This site on thioredoxin H-type 1-like from Nelumbo nucifera posed a mixed chemical problem. Tyrosine rings lay among small polar residues and charges of both signs, so an antibody Fv had to cover aromatic surface without leaving buried polar groups unpaired.

Target sequence: MQFSLQMGHVNSCSSEKYWNQYVKGSQKPVLVYFYLSYSGRSEQFYTDVADLARKHPNVNFFKVDVELLKSIAKAYDVNGTACVLLMPNENKELVVRGKFSKMDKEELEKFLKSHL

Starting Fv: VH: QVQLQQPGSELVRPGASVKLSCKASGYDIDEYEVHWVKQRPGQGLEWIGNIEPEDGETNYNEKFKRKATLTVDTSSNTAYMELSSLTSEDSAVYFCTVSLGKYWGQGTSVTVSS VL: DVVMTQTPLSLPVSLGDQASISCRSSQSIVNIFGDIMLHWYLQKPGQSPKLLIYKVSNRNSGVPDRFSGSGSGTDFTLKISRVEAEDLGVYFCSQSGRLPSTFGGGTKLEIK

Structure prediction before any mutation:
């Protein structure tokens, strides 16, 4: 089963190779949902993030297990459940535009829209 | 370094209640859900439930739903489990644990004397 | 509840042997993220359990690479390539993919 980049979905990023190819290679805004796989709060908020992915197909959504990809989480100063918005700069490199750690769907959507 | 401190033992009477503590050090207790696990002598492990420290939301194993009450005091960095209506079946070691069991307390041995 | 069945219950070995412990779940233990929530712990007498492997195959920090986990679906295996004296104790598998979280009955690794 090929698990490629899909519009309107939260795509799973389970390796640094995938991160470099699909996340960093994105030509569209990227929202990365960092989650703790054993956290009920991460599970609850995931359904909200998935809903937003369906509403915003012009943004590539990814999820990253913080414990599995610690080096990536640390590079963005993420220790727990959080969203990081990345956008291409003039050199087509993704740069951080903001971080969002409040687990509130409406606030996350406002955050996302304010930077798009 | 993350540590979870539990008292070593508690001796209690049948029908009474006991409130077990799990004090976090080396991290803020609101960073991870706190899980509680029961182990009777020579027996396996039973998950009792968990609590989210930020909002106090809990999930209980149905077997313990009327037995255990989980709380957290973030100001003292301490999680608590209250066991009620104690019987000999409640005599066990009770562990607190966080982060998929990356960190465990040393366990509290509860003895219910009849 | 998901029943976790471990075999064998007792595993006598000589130091340097390979050891293999089986864990089977009665149903899927995949969570909402699509993660297979199967974990392995070692408990020595008088101690708390210690996490060895999480999510099937990921070694916890400080766990030697002679420990490996594998499996898919409902069948999982912990292997120790060369048993050392420090590896003796009781091994538990557990699942956290479905509430309530449940544990296997344990496998005692001991010197024959």
């Amino acid at each position: 089963m090929q698990f490629s980049l899909q519009m309107g979905h939260v795509n799973s990023c389970s390796s640094e190779k995938y991160w470099n190819q699909y996340v960093k290679g994105s030509q569209k805004p990227v929202l990365v949902y960092f989650y703790l796989s054993y956290s009920g709060r991460s599970e609850q908020f995931y359904t909200d993030v998935a809903d937003l992915a369906r509403k915003h197909p012009n943004v590539n959504f990814f999820k990253v297990d913080v414990e599995l990809l610690k080096s990536i989480a640390k590079a963005y100063d993420v220790n727990g459940t959080a969203c990081v918005l990345l956008m291409p700069n003039e050199n087509k490199e993704l740069v951080v535009r903001g971080k969002f750690s409040k687990m509130d769907k409406e606030e996350l959507e406002k955050f996302l829209k304010s930077h798009l | 370094q993350v540590q979870l401190q539990q008292p070593g033992s508690e001796l209690v009477r049948p029908g009474a209640s006991v409130k077990l503590s799990c004090k976090a050090s080396g991290y803020d207790i609101d960073e991870y859900e706190v899980h509680w696990v029961k182990q009777r002598p020579g027996q396996g492990l039973e998950w009792i439930g968990n609590i989210e420290p930020e909002d106090g939301e809990t999930n209980y194993n149905e077997k313990f739903k009327r037995k255990a009450t989980l709380t957290v005091d973030t100001s003292s960095n301490t999680a608590y489990m209250e066991l009620s209506s104690l019987t000999s079946e409640d005599s066990a070691v009770y562990f607190c644990t966080v982060s998929l069991g990356k960190y465990w307390g040393q366990g509290t041995s509860v003895t219910v004397s009849s | 509840d998901v029943v976790m069945t471990q075999t064998p219950l007792s595993l006598p070995v000589s130091l340097g042997d390979q050891a293999s412990i089986s864990c089977r779940s009665s149903q899927s233990i995949v969570n909402i993220f699509g993660d297979i929530m199967l974990h392995w712990y070692l408990q020595k007498p008088g101690q708390s359990p210690k996490l060895l492997i999480y999510k099937v195959s990921n070694r916890n920090s400080g766990v030697p690479d002679r420990f490996s986990g594998s499996g898919s679906g409902t069948d999982f295996t912990l292997k120790i390539s060369r048993v050392e004296a420090e590896d003796l104790g009781v091994y538990f598998c557990s699942q956290s993919g479905r509430l309530p979280s449940t544990f296997g009955g344990g496998t005692k690794l001991e010197i024959k």

Numbering runs sequentially along each chain. All structures and outcomes came from computation, and none was measured in an experiment.

## Round 1: heavy-chain S99T

Heavy-chain S99T replaced a CDR-H3 serine that hydrogen-bonded to target Y38. The variant outperformed the starting design in silico and became the parent sequence. The threonine rested against that tyrosine, suggesting that its added methyl group supplied useful packing.

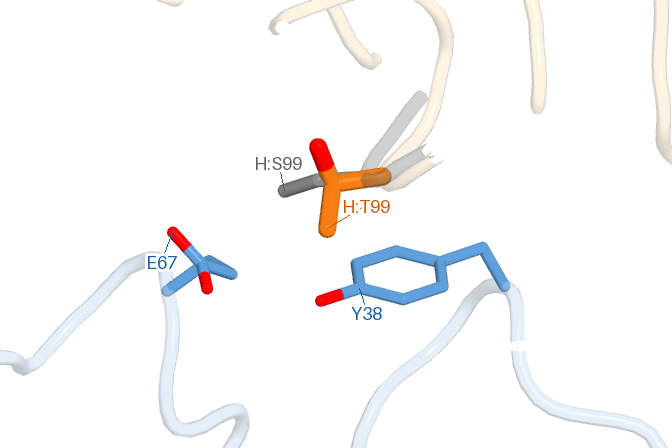
Heavy-chain S99T beside target Y38 and E67, with the old side chain gray, the new one orange and target residues blue. Each close-up shows one of several predicted models, with close polar atoms joined by dashes; only those that persist from model to model count as bonds in the text.

## Round 2: CDR-H2, CDR-L1 and CDR-L2

Heavy-chain E54I changed a salt-bridge partner of target R41. Light-chain D35V replaced a hydrogen-bond partner of target Y35, and light-chain N58R a residue lying against target L68.

Together they underperformed the parent sequence by a wide margin. The isoleucine still met target R41, without a salt bridge, while the valine and arginine only grazed target S37 and L68, respectively. Lost polar pairing probably contributed, though no edit was isolated.

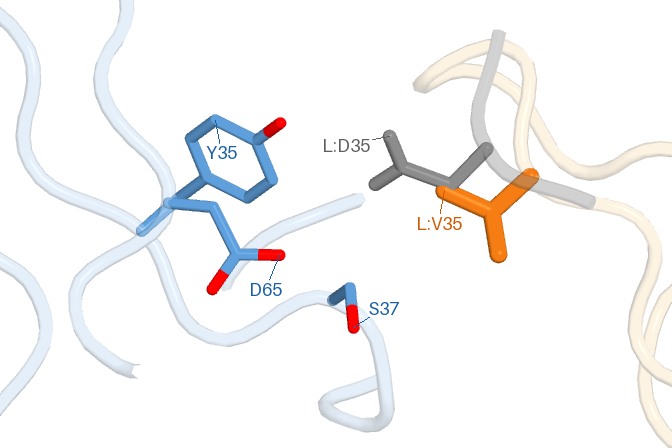
Light-chain D35V beside target Y35, S37 and D65.

## Round 3: CDR-H2, CDR-H3 and CDR-L1

Heavy-chain E52W and K102Y replaced residues that respectively touched target R41 and formed a salt bridge with target E67. Light-chain F33M removed a ring nestled among target Y35, S37, S42, E43, Y46 and K63.

In silico, this set underperformed severely. The tryptophan met target Q44, the tyrosine brushed target Y38, and the methionine covered only part of the ring's patch. Reduced packing was one plausible cause among several.

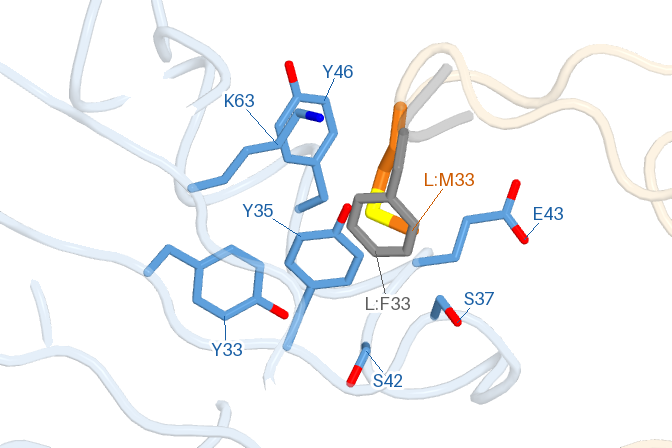
Light-chain F33M among target Y35, E43, Y46 and K63.

## Round 4: CDR-H1, CDR-H3 and CDR-L1

Heavy-chain Y32F and L100A altered residues resting on target Y38. Light-chain D35Y replaced the acid that bonded to target Y35 near the like-charged target D65.

The result was about level with the parent sequence, which was retained. The new tyrosine lay against target Y35 and S37 and hydrogen-bonded to D65. The alanine still reached target Y38, but the phenylalanine hardly did. Gains and losses may have cancelled.

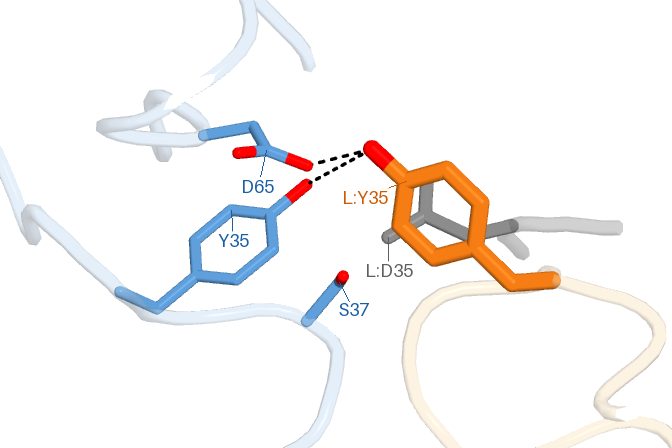
Light-chain D35Y beside target Y35, S37 and D65.

## Round 5: light-chain G97L

Light-chain G97L added a side chain at a CDR-L3 position with no stable target contact. It greatly underperformed the parent sequence. Leucine found no partner either, and contacts with target S37, G40 and R41 were lost elsewhere. Glycine's small size or backbone freedom may have helped position the neighboring loops.

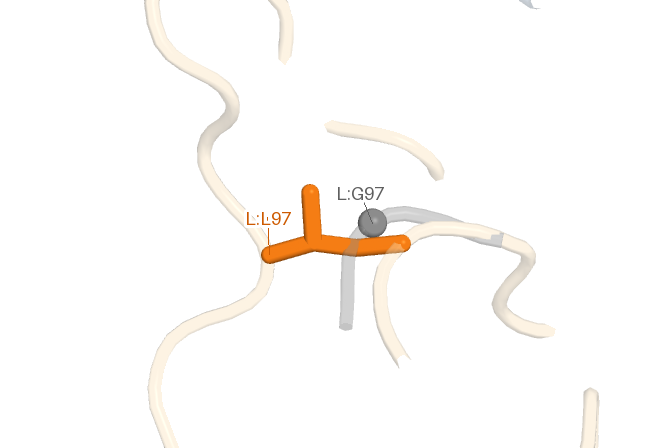
Light-chain G97L, with no target residue near enough to draw.

## Round 6: light-chain D35P

Light-chain D35P replaced the CDR-L1 hydrogen-bond partner of target Y35. The variant underperformed heavily in silico. It could not be placed reliably on the target, so contacts offered no explanation, although proline may have distorted the loop.

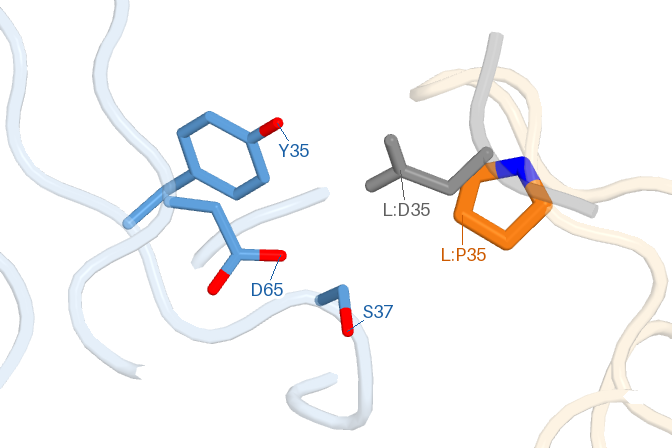
Light-chain D35P with target Y35, S37 and D65.

## Round 7: light-chain F33P

Light-chain F33P exchanged the CDR-L1 ring seated by target Y35 and Y46. This edit underperformed the parent sequence. Proline touched target E43 and Y46 and bonded to K63 through its backbone, but neighboring light-chain I32 lost its packing. The patch apparently suited a broader, flat side chain.

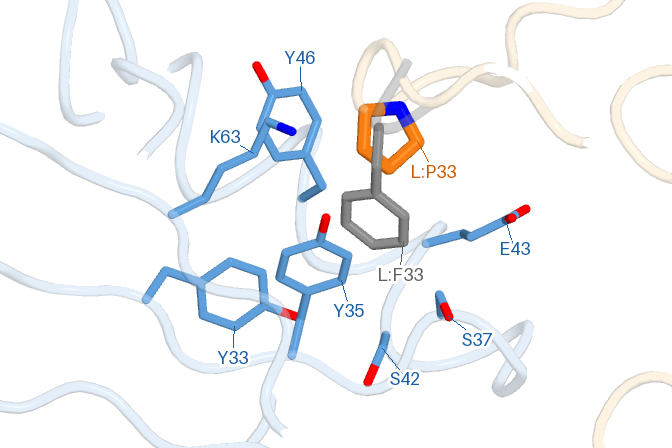
Light-chain F33P among target Y35, E43, Y46 and K63.

## Round 8: CDR-H1 and CDR-H3

Heavy-chain Y27L and I29R changed CDR-H1 residues without lasting target contacts. Heavy-chain K102E reversed a charge that paired with target E67 but sat near target K70.

The combination outperformed the parent sequence in silico, and all three edits were carried forward. The arginine formed a salt bridge with target E67, hydrogen-bonded to Y38 and the N79 backbone, and lay against L36 and N79. Heavy-chain E31 also engaged target L36 and T81. The leucine made no steady contact, and the new glutamate sat near target E67. The new CDR-H1 contacts plausibly outweighed that repulsion, though this round could not apportion credit.

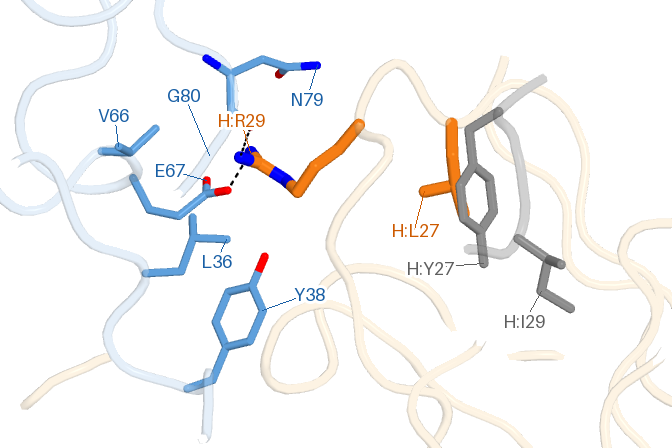
Heavy-chain I29R and Y27L near target L36, Y38, E67 and N79, with the old binder overlaid on the new pose.

## Round 9: heavy-chain E31D

Heavy-chain E31D shortened a CDR-H1 acid that touched target L36 and hydrogen-bonded to S39 and T81. Computed performance was essentially unchanged, and the parent sequence stayed. Aspartate kept only the bonds to target T81, suggesting that the longer reach was dispensable.

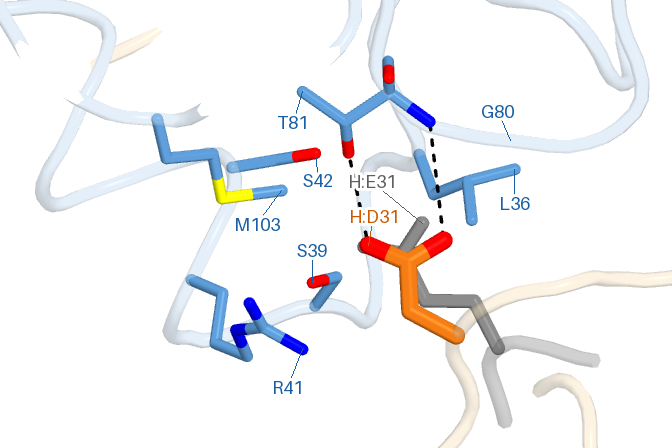
Heavy-chain E31D beside target L36, S39 and T81.

## Round 10: heavy-chain R29Y

Heavy-chain R29Y replaced the arginine linking target L36, Y38, E67 and N79. The variant underperformed in silico. Tyrosine held no stable contact, and heavy-chain E31 let go of target L36 and T81. Arginine's charge and reach therefore seemed to anchor this part of CDR-H1.

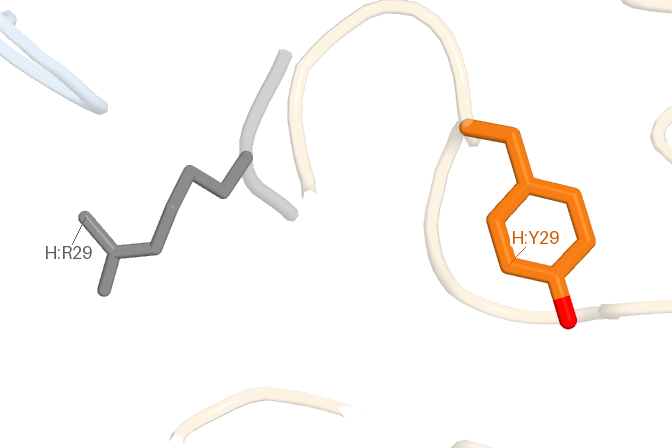
Heavy-chain R29Y, with the old binder overlaid on the new pose and no target residue near enough to draw.

## Round 11: heavy-chain E31T

Heavy-chain E31T removed the acid contacting target L36, S39 and T81. It roughly matched the parent sequence and was not kept. Threonine merely skimmed target L36, so the glutamate's hydrogen bonds probably offered little net gain over bonds to water.

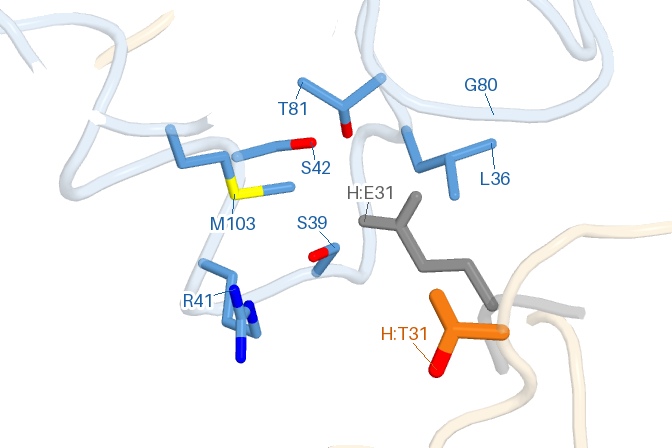
Heavy-chain E31T beside target L36, S39 and T81.

## Round 12: CDR-L1 and the framework

Light-chain F33S and D35A trimmed the ring and the acid that both met target Y35. Light-chain Y54R replaced a framework residue hydrogen-bonded to the target E67 backbone.

The trio underperformed sharply in silico. Serine bonded to target E43 and K63, alanine lost contact, and arginine paired with target E67 while approaching the positive K70. These polar gains apparently could not offset the combined losses, including the ring's packing.

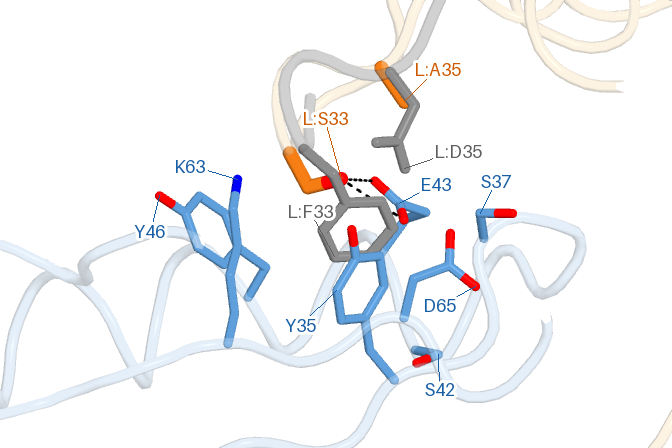
Light-chain F33S and D35A among target Y35, E43, Y46, K63 and D65.

## Round 13: heavy-chain positions 29, 99 and 102

Heavy-chain R29I, T99S and E102K replaced the arginine paired with target E67, the threonine against target Y38, and the acid near target E67.

This design underperformed the parent sequence by a large margin. Neither isoleucine nor lysine held a contact, serine scarcely reached target Y38, and the bonds to target T81 vanished. Only heavy-chain Y27L still distinguished it from the start, so that edit alone seemed insufficient to explain round 8.

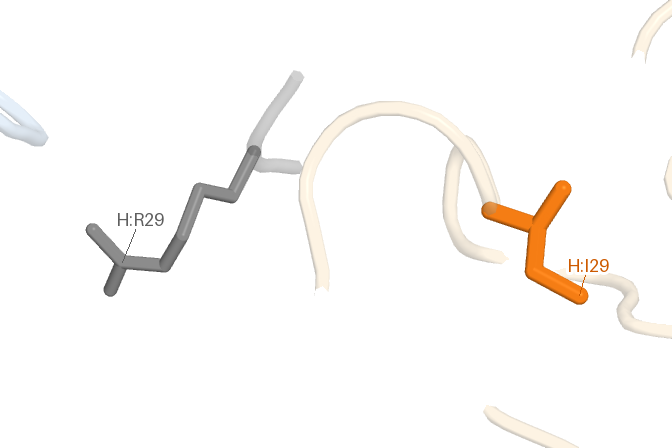
Heavy-chain R29I, with the old binder overlaid on the new pose and no target residue within drawing range.

## Round 14: CDR-H1, CDR-H3 and CDR-L1

Heavy-chain E31D shortened the acid by target T81, heavy-chain L100Y enlarged a residue on target Y38, and light-chain F33W enlarged the ring by target Y35 and Y46.

The edits underperformed in silico. Tryptophan kept the same partners and tyrosine added hydrogen bonds to target S37 and E67, but heavy-chain R29 lost its salt bridge and light-chain D35 its hydrogen bond. The tyrosine may have competed for target E67, although neither enlargement was tested alone.

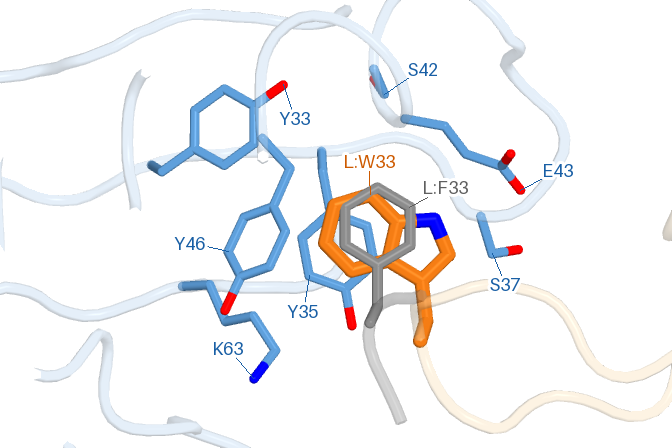
Light-chain F33W among target Y35, E43, Y46 and K63.

## Round 15: heavy-chain E33D

Heavy-chain E33D shortened a CDR-H1 acid hydrogen-bonded to the target G40 backbone. It outperformed the parent sequence in silico and was adopted. Aspartate only brushed target Y38, S39 and G40, and light-chain F33 lost contact with target S37. The contacts did not explain the gain.

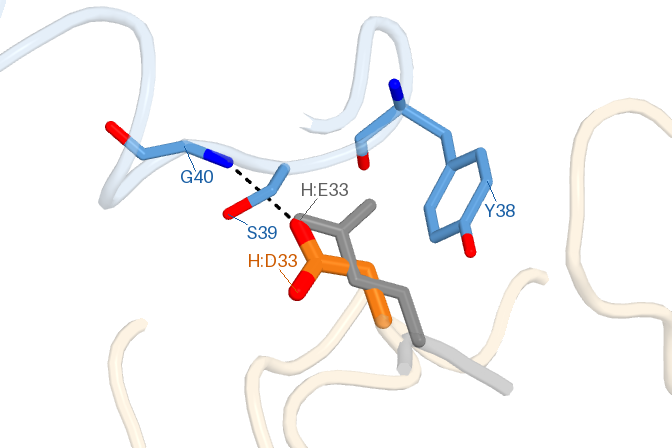
Heavy-chain E33D beside target Y38, S39 and G40.

## What the predictions favored

The best design came from round 15 and carried heavy-chain Y27L, I29R, E33D, S99T and K102E. It far outperformed the start in silico, with a confidently predicted interface.

Final Fv: VH: QVQLQQPGSELVRPGASVKLSCKASGLDRDEYDVHWVKQRPGQGLEWIGNIEPEDGETNYNEKFKRKATLTVDTSSNTAYMELSSLTSEDSAVYFCTVTLGEYWGQGTSVTVSS VL: DVVMTQTPLSLPVSLGDQASISCRSSQSIVNIFGDIMLHWYLQKPGQSPKLLIYKVSNRNSGVPDRFSGSGSGTDFTLKISRVEAEDLGVYFCSQSGRLPSTFGGGTKLEIK

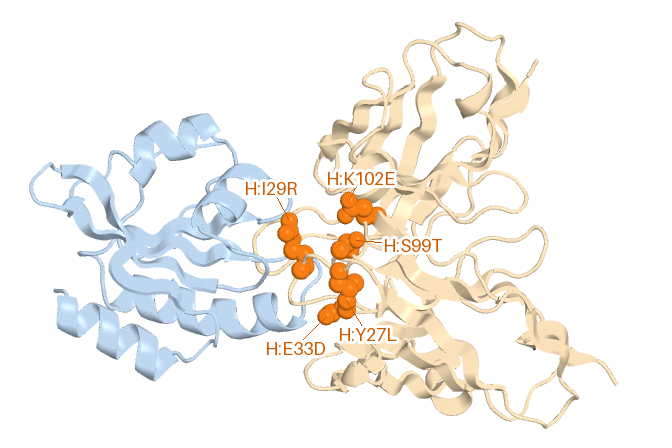
The final complex, with the target pale blue, the binder pale orange and side chains changed from the start as orange spheres.

On the heavy chain, the predictions favored arginine at 29 reaching target E67 and N79, threonine at 99 alongside leucine at 100 against target Y38, and the shorter acid at 33. Heavy-chain E54 retained its salt bridge to target R41, while heavy-chain position 31 tolerated aspartate or threonine.

On the light chain, they favored phenylalanine at 33 against target Y35 and Y46, and glycine at 97. Light-chain D35, Y54 and K55 supplied polar partners for target Y35, the E67 backbone and D65, respectively, and tyrosine at light-chain 35 was tolerated in one combination.

The predictions disfavored proline at light-chain 33 or 35, leucine at light-chain 97, tyrosine at heavy-chain 29, and combinations that stripped away the aromatic packing or established polar pairs.